# A nanobody at the surface of an Rrf2 family regulator

The starting design is a 112-residue nanobody that lies across strands and loops of its target, an Rrf2 family transcriptional regulator.

Target sequence: MRLTTRTNLAMRTLMFCAVNPGRIVRKHEVAEACAASENHLAQVIHLLAQKGFLRTIRGRSGGLMLGRSPEQITVGQVFRDFESVLPFTECFAEGENTCPLVAACRLKCVISDALIAFYAELDRVTLADLVTGNGDLQTLLRVA

Starting nanobody: EVQLVESGGGLVQAGGSLRLSCVASGITDDLWYMAWYRQPPGNERDWVATIVDDYTQYADSVKGRFTVSRDNAKNTLYLQMNSLEPEDTATYYCWDYDRKIWGQGTLVTVSS

Modelled complex:
Amino acid sequence: MRLTTRTNLAMRTLMFCAVNPGRIVRKHEVAEACAASENHLAQVIHLLAQKGFLRTIRGRSGGLMLGRSPEQITVGQVFRDFESVLPFTECFAEGENTCPLVAACRLKCVISDALIAFYAELDRVTLADLVTGNGDLQTLLRVA
Amino acid sequence: EVQLVESGGGLVQAGGSLRLSCVASGITDDLWYMAWYRQPPGNERDWVATIVDDYTQYADSVKGRFTVSRDNAKNTLYLQMNSLEPEDTATYYCWDYDRKIWGQGTLVTVSS
Repeated sequence: MRLTTRTNLAMRTLMFCAVNPGRIVRKHEVAEACAASENHLAQVIHLLAQKGFLRTIRGRSGGLMLGRSPEQITVGQVFRDFESVLPFTECFAEGENTCPLVAACRLKCVISDALIAFYAELDRVTLADLVTGNGDLQTLLRVA
Repeated sequence: EVQLVESGGGLVQAGGSLRLSCVASGITDDLWYMAWYRQPPGNERDWVATIVDDYTQYADSVKGRFTVSRDNAKNTLYLQMNSLEPEDTATYYCWDYDRKIWGQGTLVTVSS
């Protein structure tokens, strides 16, 4: 299982917004709090906005706000959107499998069941669950 | 000098409605990034609603019952409060994020 840096940064960005309800959050504030470059963050923000998790606000005091309530965003939704572009293993890739030793349908089925279980657990956790009552997180990420 | 003045508060029975107004004076720009907060008796100020450009957000406790809006021609921010409950009793304040100023507050009392 490989969790990309983009997926992790996406979750951190969403948590930053969730602990600052009703406030516009600036890109540089997120970059600083998450120790991330603004270039990497910009790509993540673009996809989050495209998927409706964020709203980008243009204009004089522009920035970021959540596009849905934290109770309506599951961790599984975000992970699927950010991890869907690459297959987990070679066996899930489109195209021919050239492996000389084929543990064909059975290994792929076992891995598929594990991935289903992985995402099923993530679907049980909302963004609100990550931030509500988490005073240490709120202290680290609160905009002044 | 910029000032925010809230009005429209008062005593209302549970289930009733009120519309609060916040009039800005001394401004040369619009009311682009504004919020309503409230302070229940003996408690800290709580966020209620934000409006920025055409986008609005609401605290969970008021979602579906309260609506924030503004009229830039009148430099006025509104809060329409429906289905009021006794826990909505508070002094309501408008806040201008860009100018970092508060209004004086208007008291809303919801009786059971």

Residues are numbered sequentially along each chain, not by an antibody scheme. All structures and outcomes here are computed predictions, and none has been tested experimentally.

All three binding loops (CDRs) take part. In CDR1, Asp29 and Asp30 form salt bridges with target Arg60, while Trp32 covers target Ile24 and Ile57. In CDR2, Tyr55 rests on the target's strands and Gln57 hydrogen-bonds to its backbone. In CDR3, Tyr97 and Asp98 bond to the target's loops. Each variant is built from the running best, initially this design, and every mutation is in the binder.

## CDR2 and its neighbours

How should the Tyr55Trp/Gln57Leu/Asp98Glu variant rank against the running best in predicted binding? Far below it. Tyr55 lies against target Arg55, Ile57 and Met65, Gln57 bonds to the backbone of target Gly22 and Leu66, and Asp98 bonds to target Ser61. The variant cannot be placed reliably, so its own contacts are unknown.

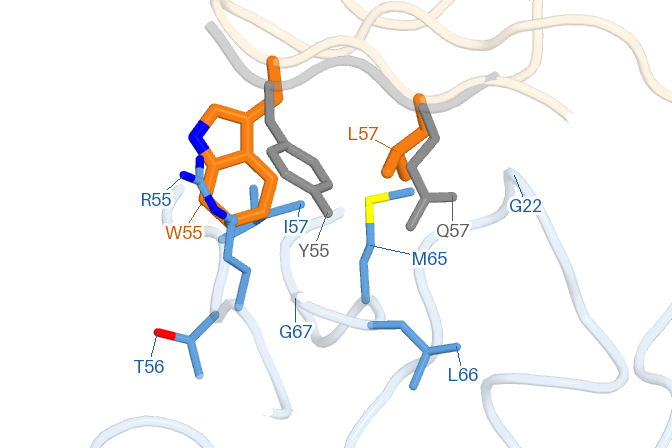
Tyr55Trp/Gln57Leu near target Arg55, Met65 and Leu66, with old side chains gray, new ones orange and target residues blue. Dashes in these pictures mark polar contacts in a single prediction; the text follows the consensus of the predictions, so the two can differ.

Is Asp30Glu/Tyr97Arg predicted to be a tighter or a looser binder than the running best? Much looser, with no dependable pose. Asp30 pairs with target Arg60, while Tyr97 bonds to the backbone of target Gly22 and leans on target Arg23. An arginine there might repel that neighbour, though the longer acid at 30 could also matter.

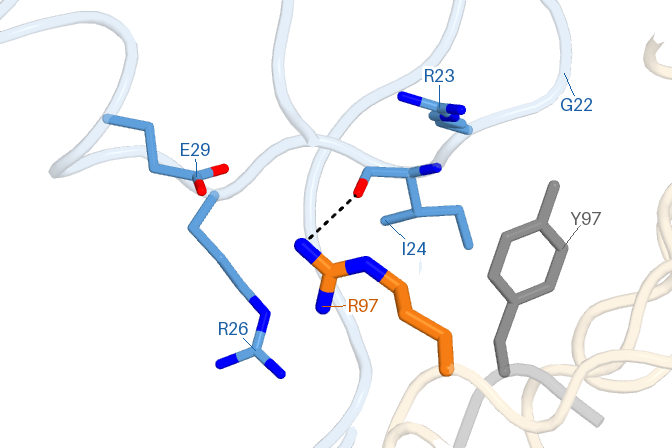
Tyr97Arg beside target Gly22, Arg23 and Ile24.

Does Gln57Leu/Asp98Glu hurt predicted binding? Yes, badly. No convincing pose emerges even with Tyr55 in place. Leucine's side chain cannot make Gln57's hydrogen bonds to the target backbone, a plausible cause, although Glu98 is not ruled out.

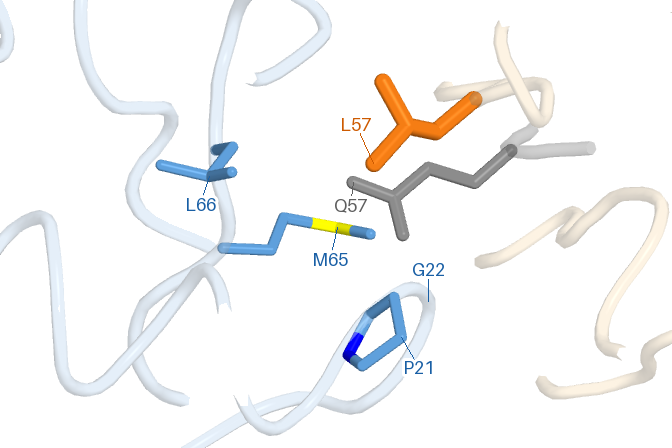
Gln57Leu with target Gly22, Met65 and Leu66.

Is Val52Glu/Tyr55Asp/Gln57Ile expected to lose or gain affinity? It loses a great deal, and its placement is uncertain. Val52 and Tyr55 together cover target Ile24, Ile57 and Met65. Burying acids against this greasy patch is probably costly, and isoleucine also removes Gln57's hydrogen-bonding amide.

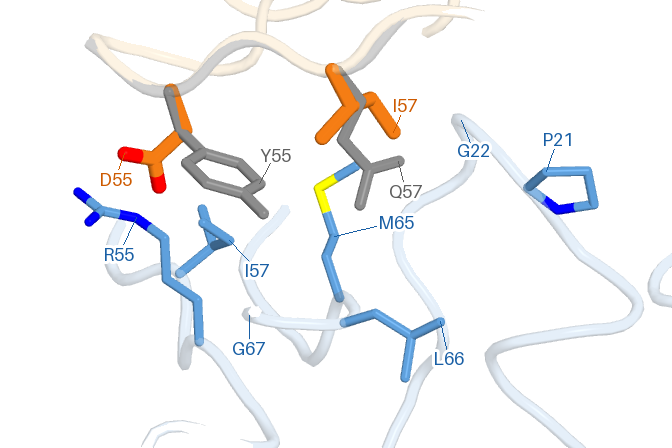
Tyr55Asp/Gln57Ile laid onto the earlier pose, near target Arg55, Ile57 and Met65.

Where does Tyr33Leu/Thr50Asn/Gln57Ile rank in modelled binding? Far below the running best. All three original residues bond to the target's backbone: Tyr33 at Ile24, Thr50 at Gly22, and Gln57 at Gly22 and Leu66. Disturbing these links together may be why no clear pose is found.

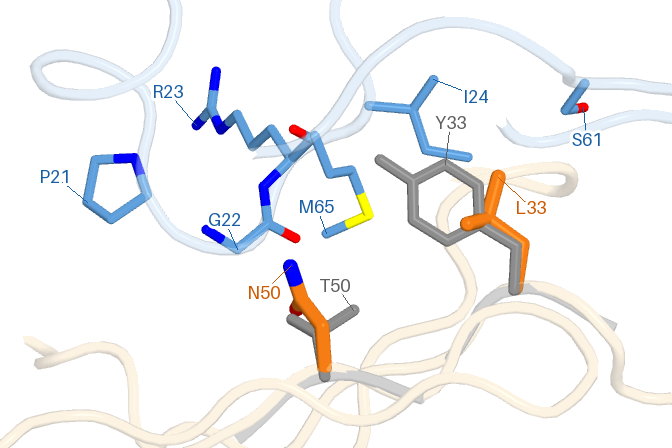
Tyr33Leu/Thr50Asn laid onto the earlier pose, by target Gly22 and Ile24.

Should Asp30Ser/Thr50Val/Val52Ser bind more tightly or more loosely? Far more loosely, by prediction, and without a trustworthy pose. Ser30 lacks the charge that pairs with target Arg60, Val50 has no hydroxyl to offer target Gly22, and Ser52 has less nonpolar surface for target Ile24 and Ile57. Any of these could contribute.

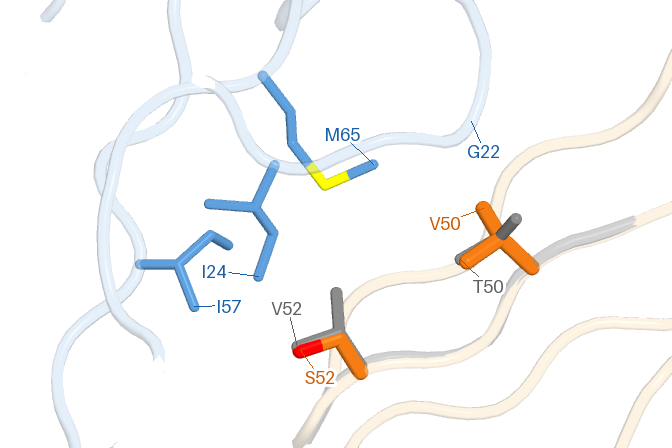
Thr50Val/Val52Ser laid onto the earlier pose, near target Gly22, Ile24 and Ile57.

## Around target Ile24 and Ile57

Does Tyr33Leu/Tyr55Trp/Asp98Glu hurt predicted binding? No, it helps, and this variant becomes the running best. Leu33 gives up the backbone bond to target Ile24 but touches both Ile24 and Ile57. Trp55 stays on target Arg55 and Met65, exchanging Ile57 and the Leu66 bond for contact with Gly67. Glu98 only grazes target Ser61.

The pose shifts: binder Thr50 leaves target Gly22, binder Tyr37 bonds to that backbone instead, and binder Asp60 bonds to target Ser69. No single mutation can take the credit. Still, Trp55 and Glu98 are tolerated here, which casts suspicion on Gln57Leu in the earlier losses.

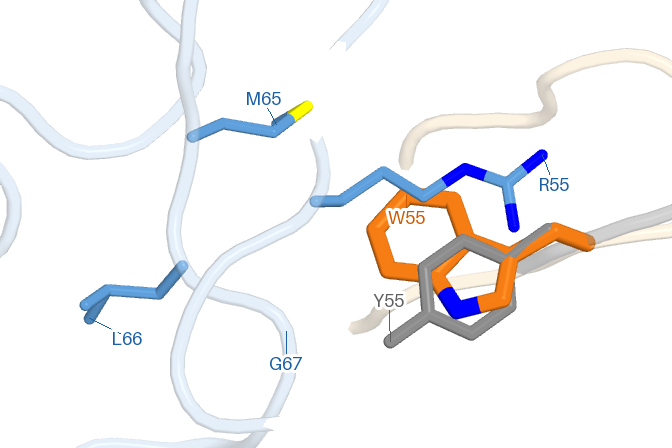
Tyr55Trp against target Arg55, Met65 and Gly67, with the old binder laid onto the new pose.

Does Leu33Tyr/Val52Ile lose or gain computed affinity? It loses heavily. The nanobody adopts a different pose, where Tyr33 recovers its backbone bond to target Ile24, and Ile52 lies against that residue too. Neither position now touches target Ile57, as both Leu33 and Val52 do. The added bulk may be forcing a poorer fit.

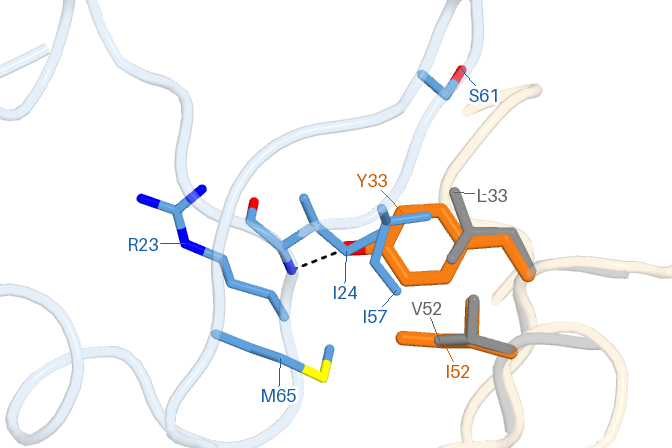
Leu33Tyr/Val52Ile near target Ile24 and Ile57, with the old binder laid onto the new pose.

How should Leu33Gly/Tyr97Asn rank in predicted binding? Above the running best, which it replaces. Gly33 hardly reaches target Ile24, while Asn97 keeps the tyrosine's contact with it and moves the backbone bond from target Gly22 to Ile24.

As the pose shifts, binder Trp32 gains contact with target Ile24 and Gly62, and the backbone of binder Asp30 bonds to target Arg60. Hydrogen bonds from binder Tyr37 to target Gly22 and binder Lys63 to target Gln72 disappear. The smaller residues may together let CDR1 settle closer.

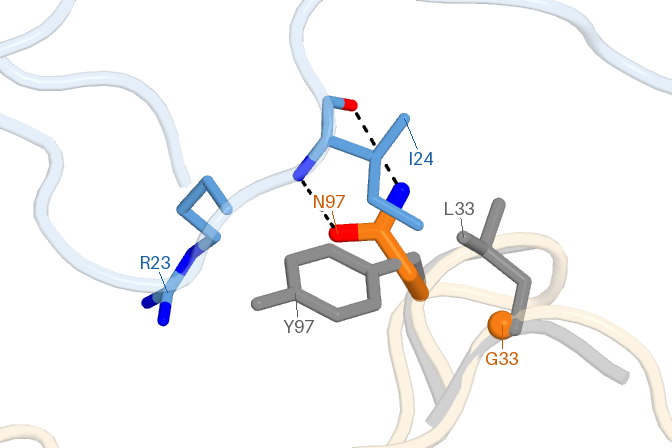
Leu33Gly/Tyr97Asn by target Arg23 and Ile24, with the old binder laid onto the new pose.

## CDR1 and the target's Arg60 loop

Is Leu31Asp/Val52Phe modelled as a tighter or a looser binder? Looser. Position 31 stays marginal, brushing target Ser61 instead of Arg60. Phe52 keeps valine's contacts with target Ile24 and Ile57 and adds Ser61 and Gly62. However, binder Trp32 loses both isoleucines and binder Asp30 loses its backbone bond, suggesting that the new ring crowds CDR1 aside.

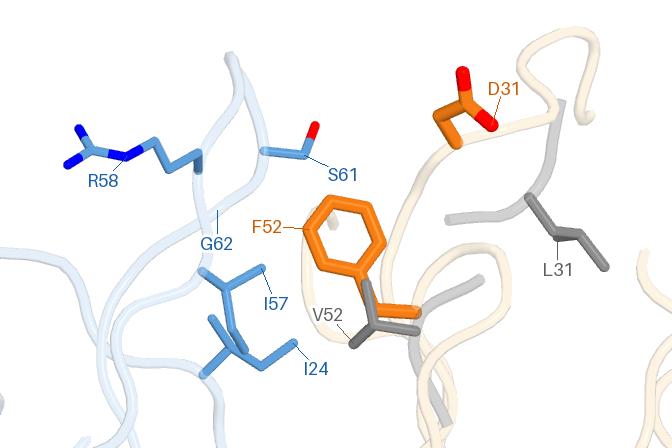
Leu31Asp/Val52Phe with target Ile24, Ile57, Ser61 and Gly62.

Does Asp30His/Trp32Ile hurt binding? Yes, it is predicted to. His30 makes no lasting contact in place of the bond to target Arg60. Whereas Trp32 spans target Ile24, Ile57, Arg60 and Gly62, Ile32 meets only Ser61, probably because it is too small to bridge that surface.

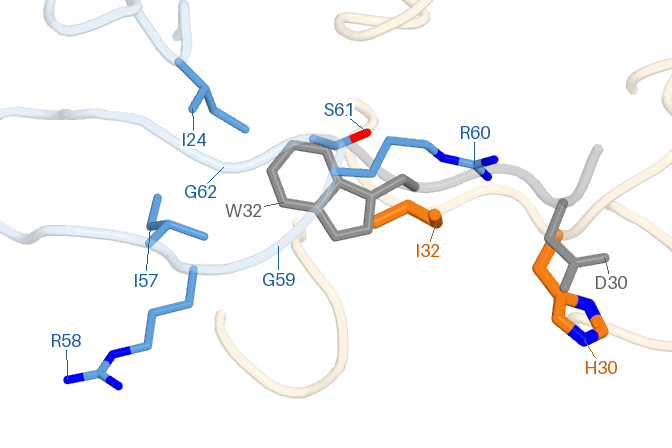
Asp30His/Trp32Ile near target Ile24, Ile57, Arg60 and Ser61.

## CDR3 and the adjoining loops

Is Thr50Arg/Asn97Asp/Glu98Tyr expected to lose or gain affinity? It loses sharply, with no reliable placement. In the running best, Thr50 again bonds to the backbone of target Gly22, Asn97 bonds to that of target Ile24, and Glu98 forms a salt bridge with target Arg60. Arginine may not fit at 50, aspartate lacks asparagine's hydrogen-bond donor, and tyrosine removes the pairing charge.

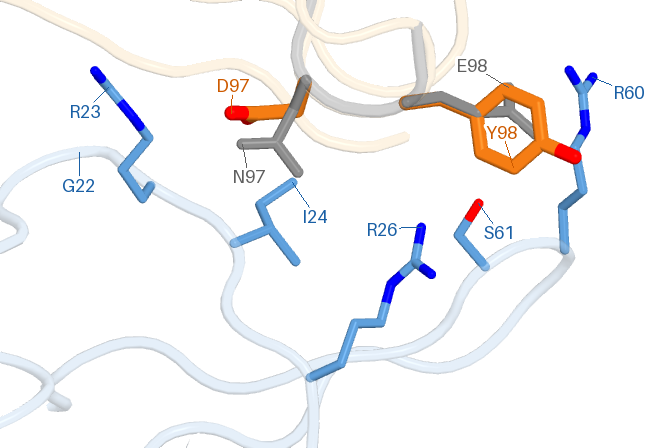
Asn97Asp/Glu98Tyr laid onto the earlier pose, near target Ile24, Arg26 and Arg60.

Where should Asp30Trp/Trp32Gln/Trp95Val rank in predicted binding? Far below the running best. It removes Trp32 from the target's isoleucines and Trp95 from target Arg23, while adding bulk beside target Arg60. Losing two broad rings is a likely burden, but there is no credible pose to confirm it.

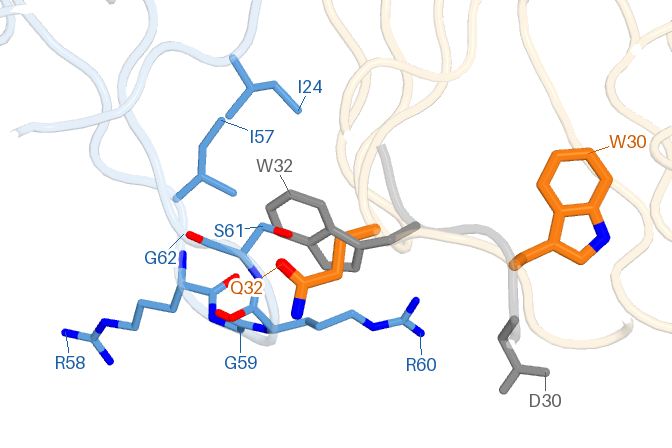
Asp30Trp/Trp32Gln laid onto the earlier pose, by target Ile24, Ile57 and Arg60.

Is Thr50Tyr/Trp55His/Glu98Asp predicted to bind more tightly or more loosely? Much more loosely, and its pose is unresolved. Thr50 sits against target Ile24 and Met65, where tyrosine may be too large. Histidine offers target Arg55, Ile57 and Met65 less surface than tryptophan, and the shorter acid may miss target Arg60.

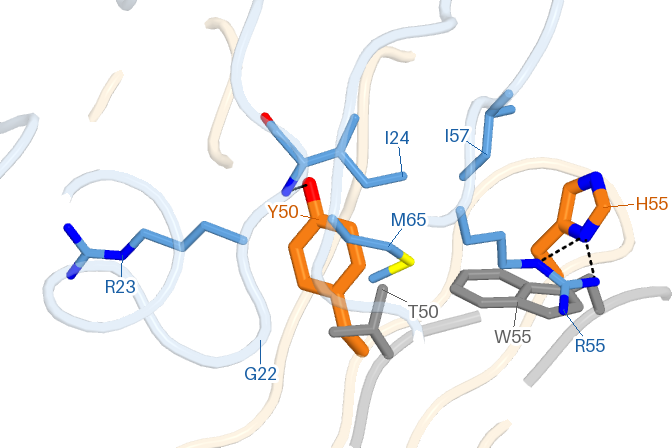
Thr50Tyr/Trp55His with target Ile24, Arg55, Ile57 and Met65.

Does Trp55Tyr/Asn97Phe/Glu98Asp hurt modelled binding? Yes, severely, leaving no well-defined pose. Tyr55 and Asp98 both make contacts in the starting design, so one suspect is Phe97, whose side chain cannot replace the hydrogen bond to target Ile24. The two reversions could also be costly in the shifted arrangement.

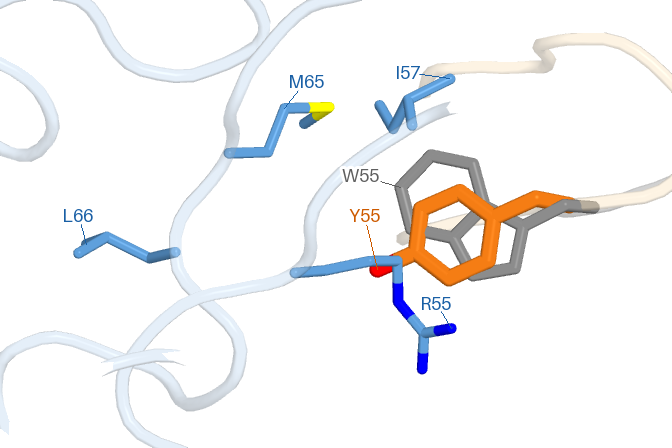
Trp55Tyr laid onto the earlier pose, against target Arg55, Ile57 and Met65.

Does Asp30Thr/Trp95Arg/Asn97Phe lose or gain predicted affinity? It loses by a wide margin and cannot be positioned with confidence. Arg95 would put a positive charge where tryptophan rests on target Arg23, and Phe97 again removes the amide at target Ile24. The part played by Thr30, near target Arg60, is unclear.

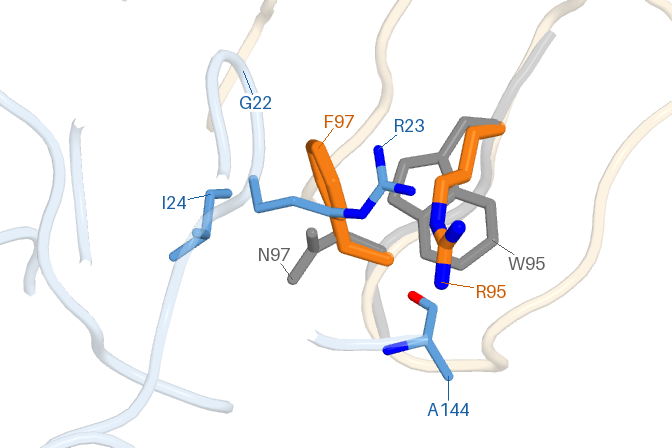
Trp95Arg/Asn97Phe laid onto the earlier pose, near target Arg23, Ile24 and Ala144.

How does Trp32Thr/Thr50Val/Gln57Trp rank in computed binding? Far below the running best, with no settled pose. The variant gives up Trp32's broad ring along with the polar groups facing the backbone of target Gly22 and Leu66. Packing and hydrogen bonding probably both suffer.

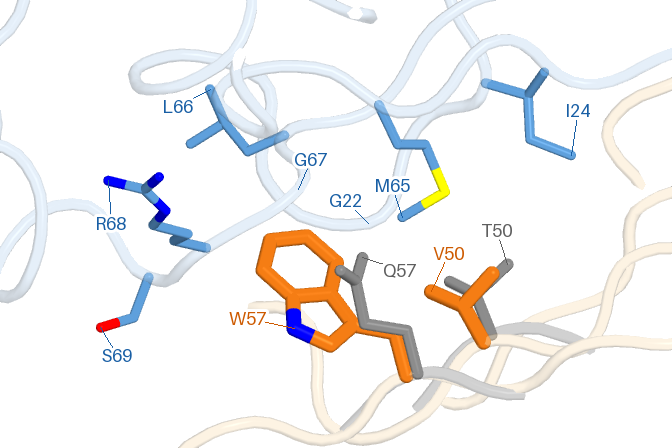
Thr50Val/Gln57Trp laid onto the earlier pose, by target Gly22, Met65 and Leu66.

Is Trp32Asp/Glu98Asp expected to be a tighter or a looser binder? Looser. Both aspartates hydrogen-bond to target Ser61, and position 98 switches its salt bridge from target Arg60 to Arg26. Binder Tyr37 loses a bond to target Arg23. Although binder Arg99 no longer sits near the like charge of target Arg60, these polar changes apparently cannot repay the loss of Trp32's packing.

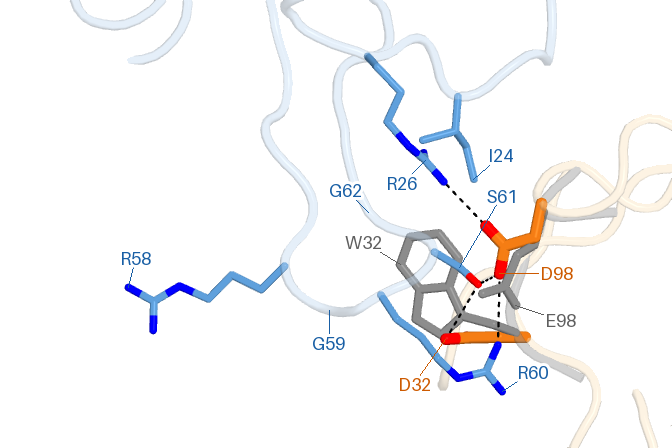
Trp32Asp/Glu98Asp with target Arg26, Arg60 and Ser61.

## The whole interface

The best design overall comes from the Leu33Gly/Tyr97Asn variant and differs from the start by Tyr33Gly/Tyr55Trp/Tyr97Asn/Asp98Glu. It is predicted to bind far better than the start, with moderate confidence in the modelled interface.

Final nanobody: EVQLVESGGGLVQAGGSLRLSCVASGITDDLWGMAWYRQPPGNERDWVATIVDDWTQYADSVKGRFTVSRDNAKNTLYLQMNSLEPEDTATYYCWDNERKIWGQGTLVTVSS

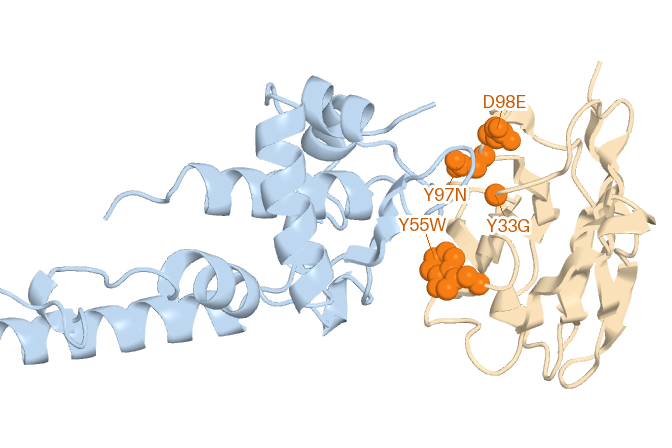
The final complex, with the target pale blue, the binder pale orange and side chains that differ from the start as orange spheres.

The predictions favor broad aromatic side chains on this target: binder Trp32 over target Ile24 and Ile57, Trp55 over target Arg55, Ile57 and Met65, and Trp95 against target Arg23. Between them, they favor neutral polar residues that bond to the target's backbone, with binder Thr50, Gln57 and Asn97 meeting target Gly22, Leu66 and Ile24 respectively. Small residues, Gly33 and Val52, seem to leave the binder room to settle. At the rim, binder Glu98, Glu44 and Lys100 pair with target Arg60, Arg142 and Glu29.

Because the mutations come in groups, each preference is an inference. On that basis, the predictions argue against shrinking the binder's Trp32, replacing Thr50 or Gln57, adding bulk at 33 and 52, putting acids on the nonpolar patch, or bringing arginine close to target Arg23.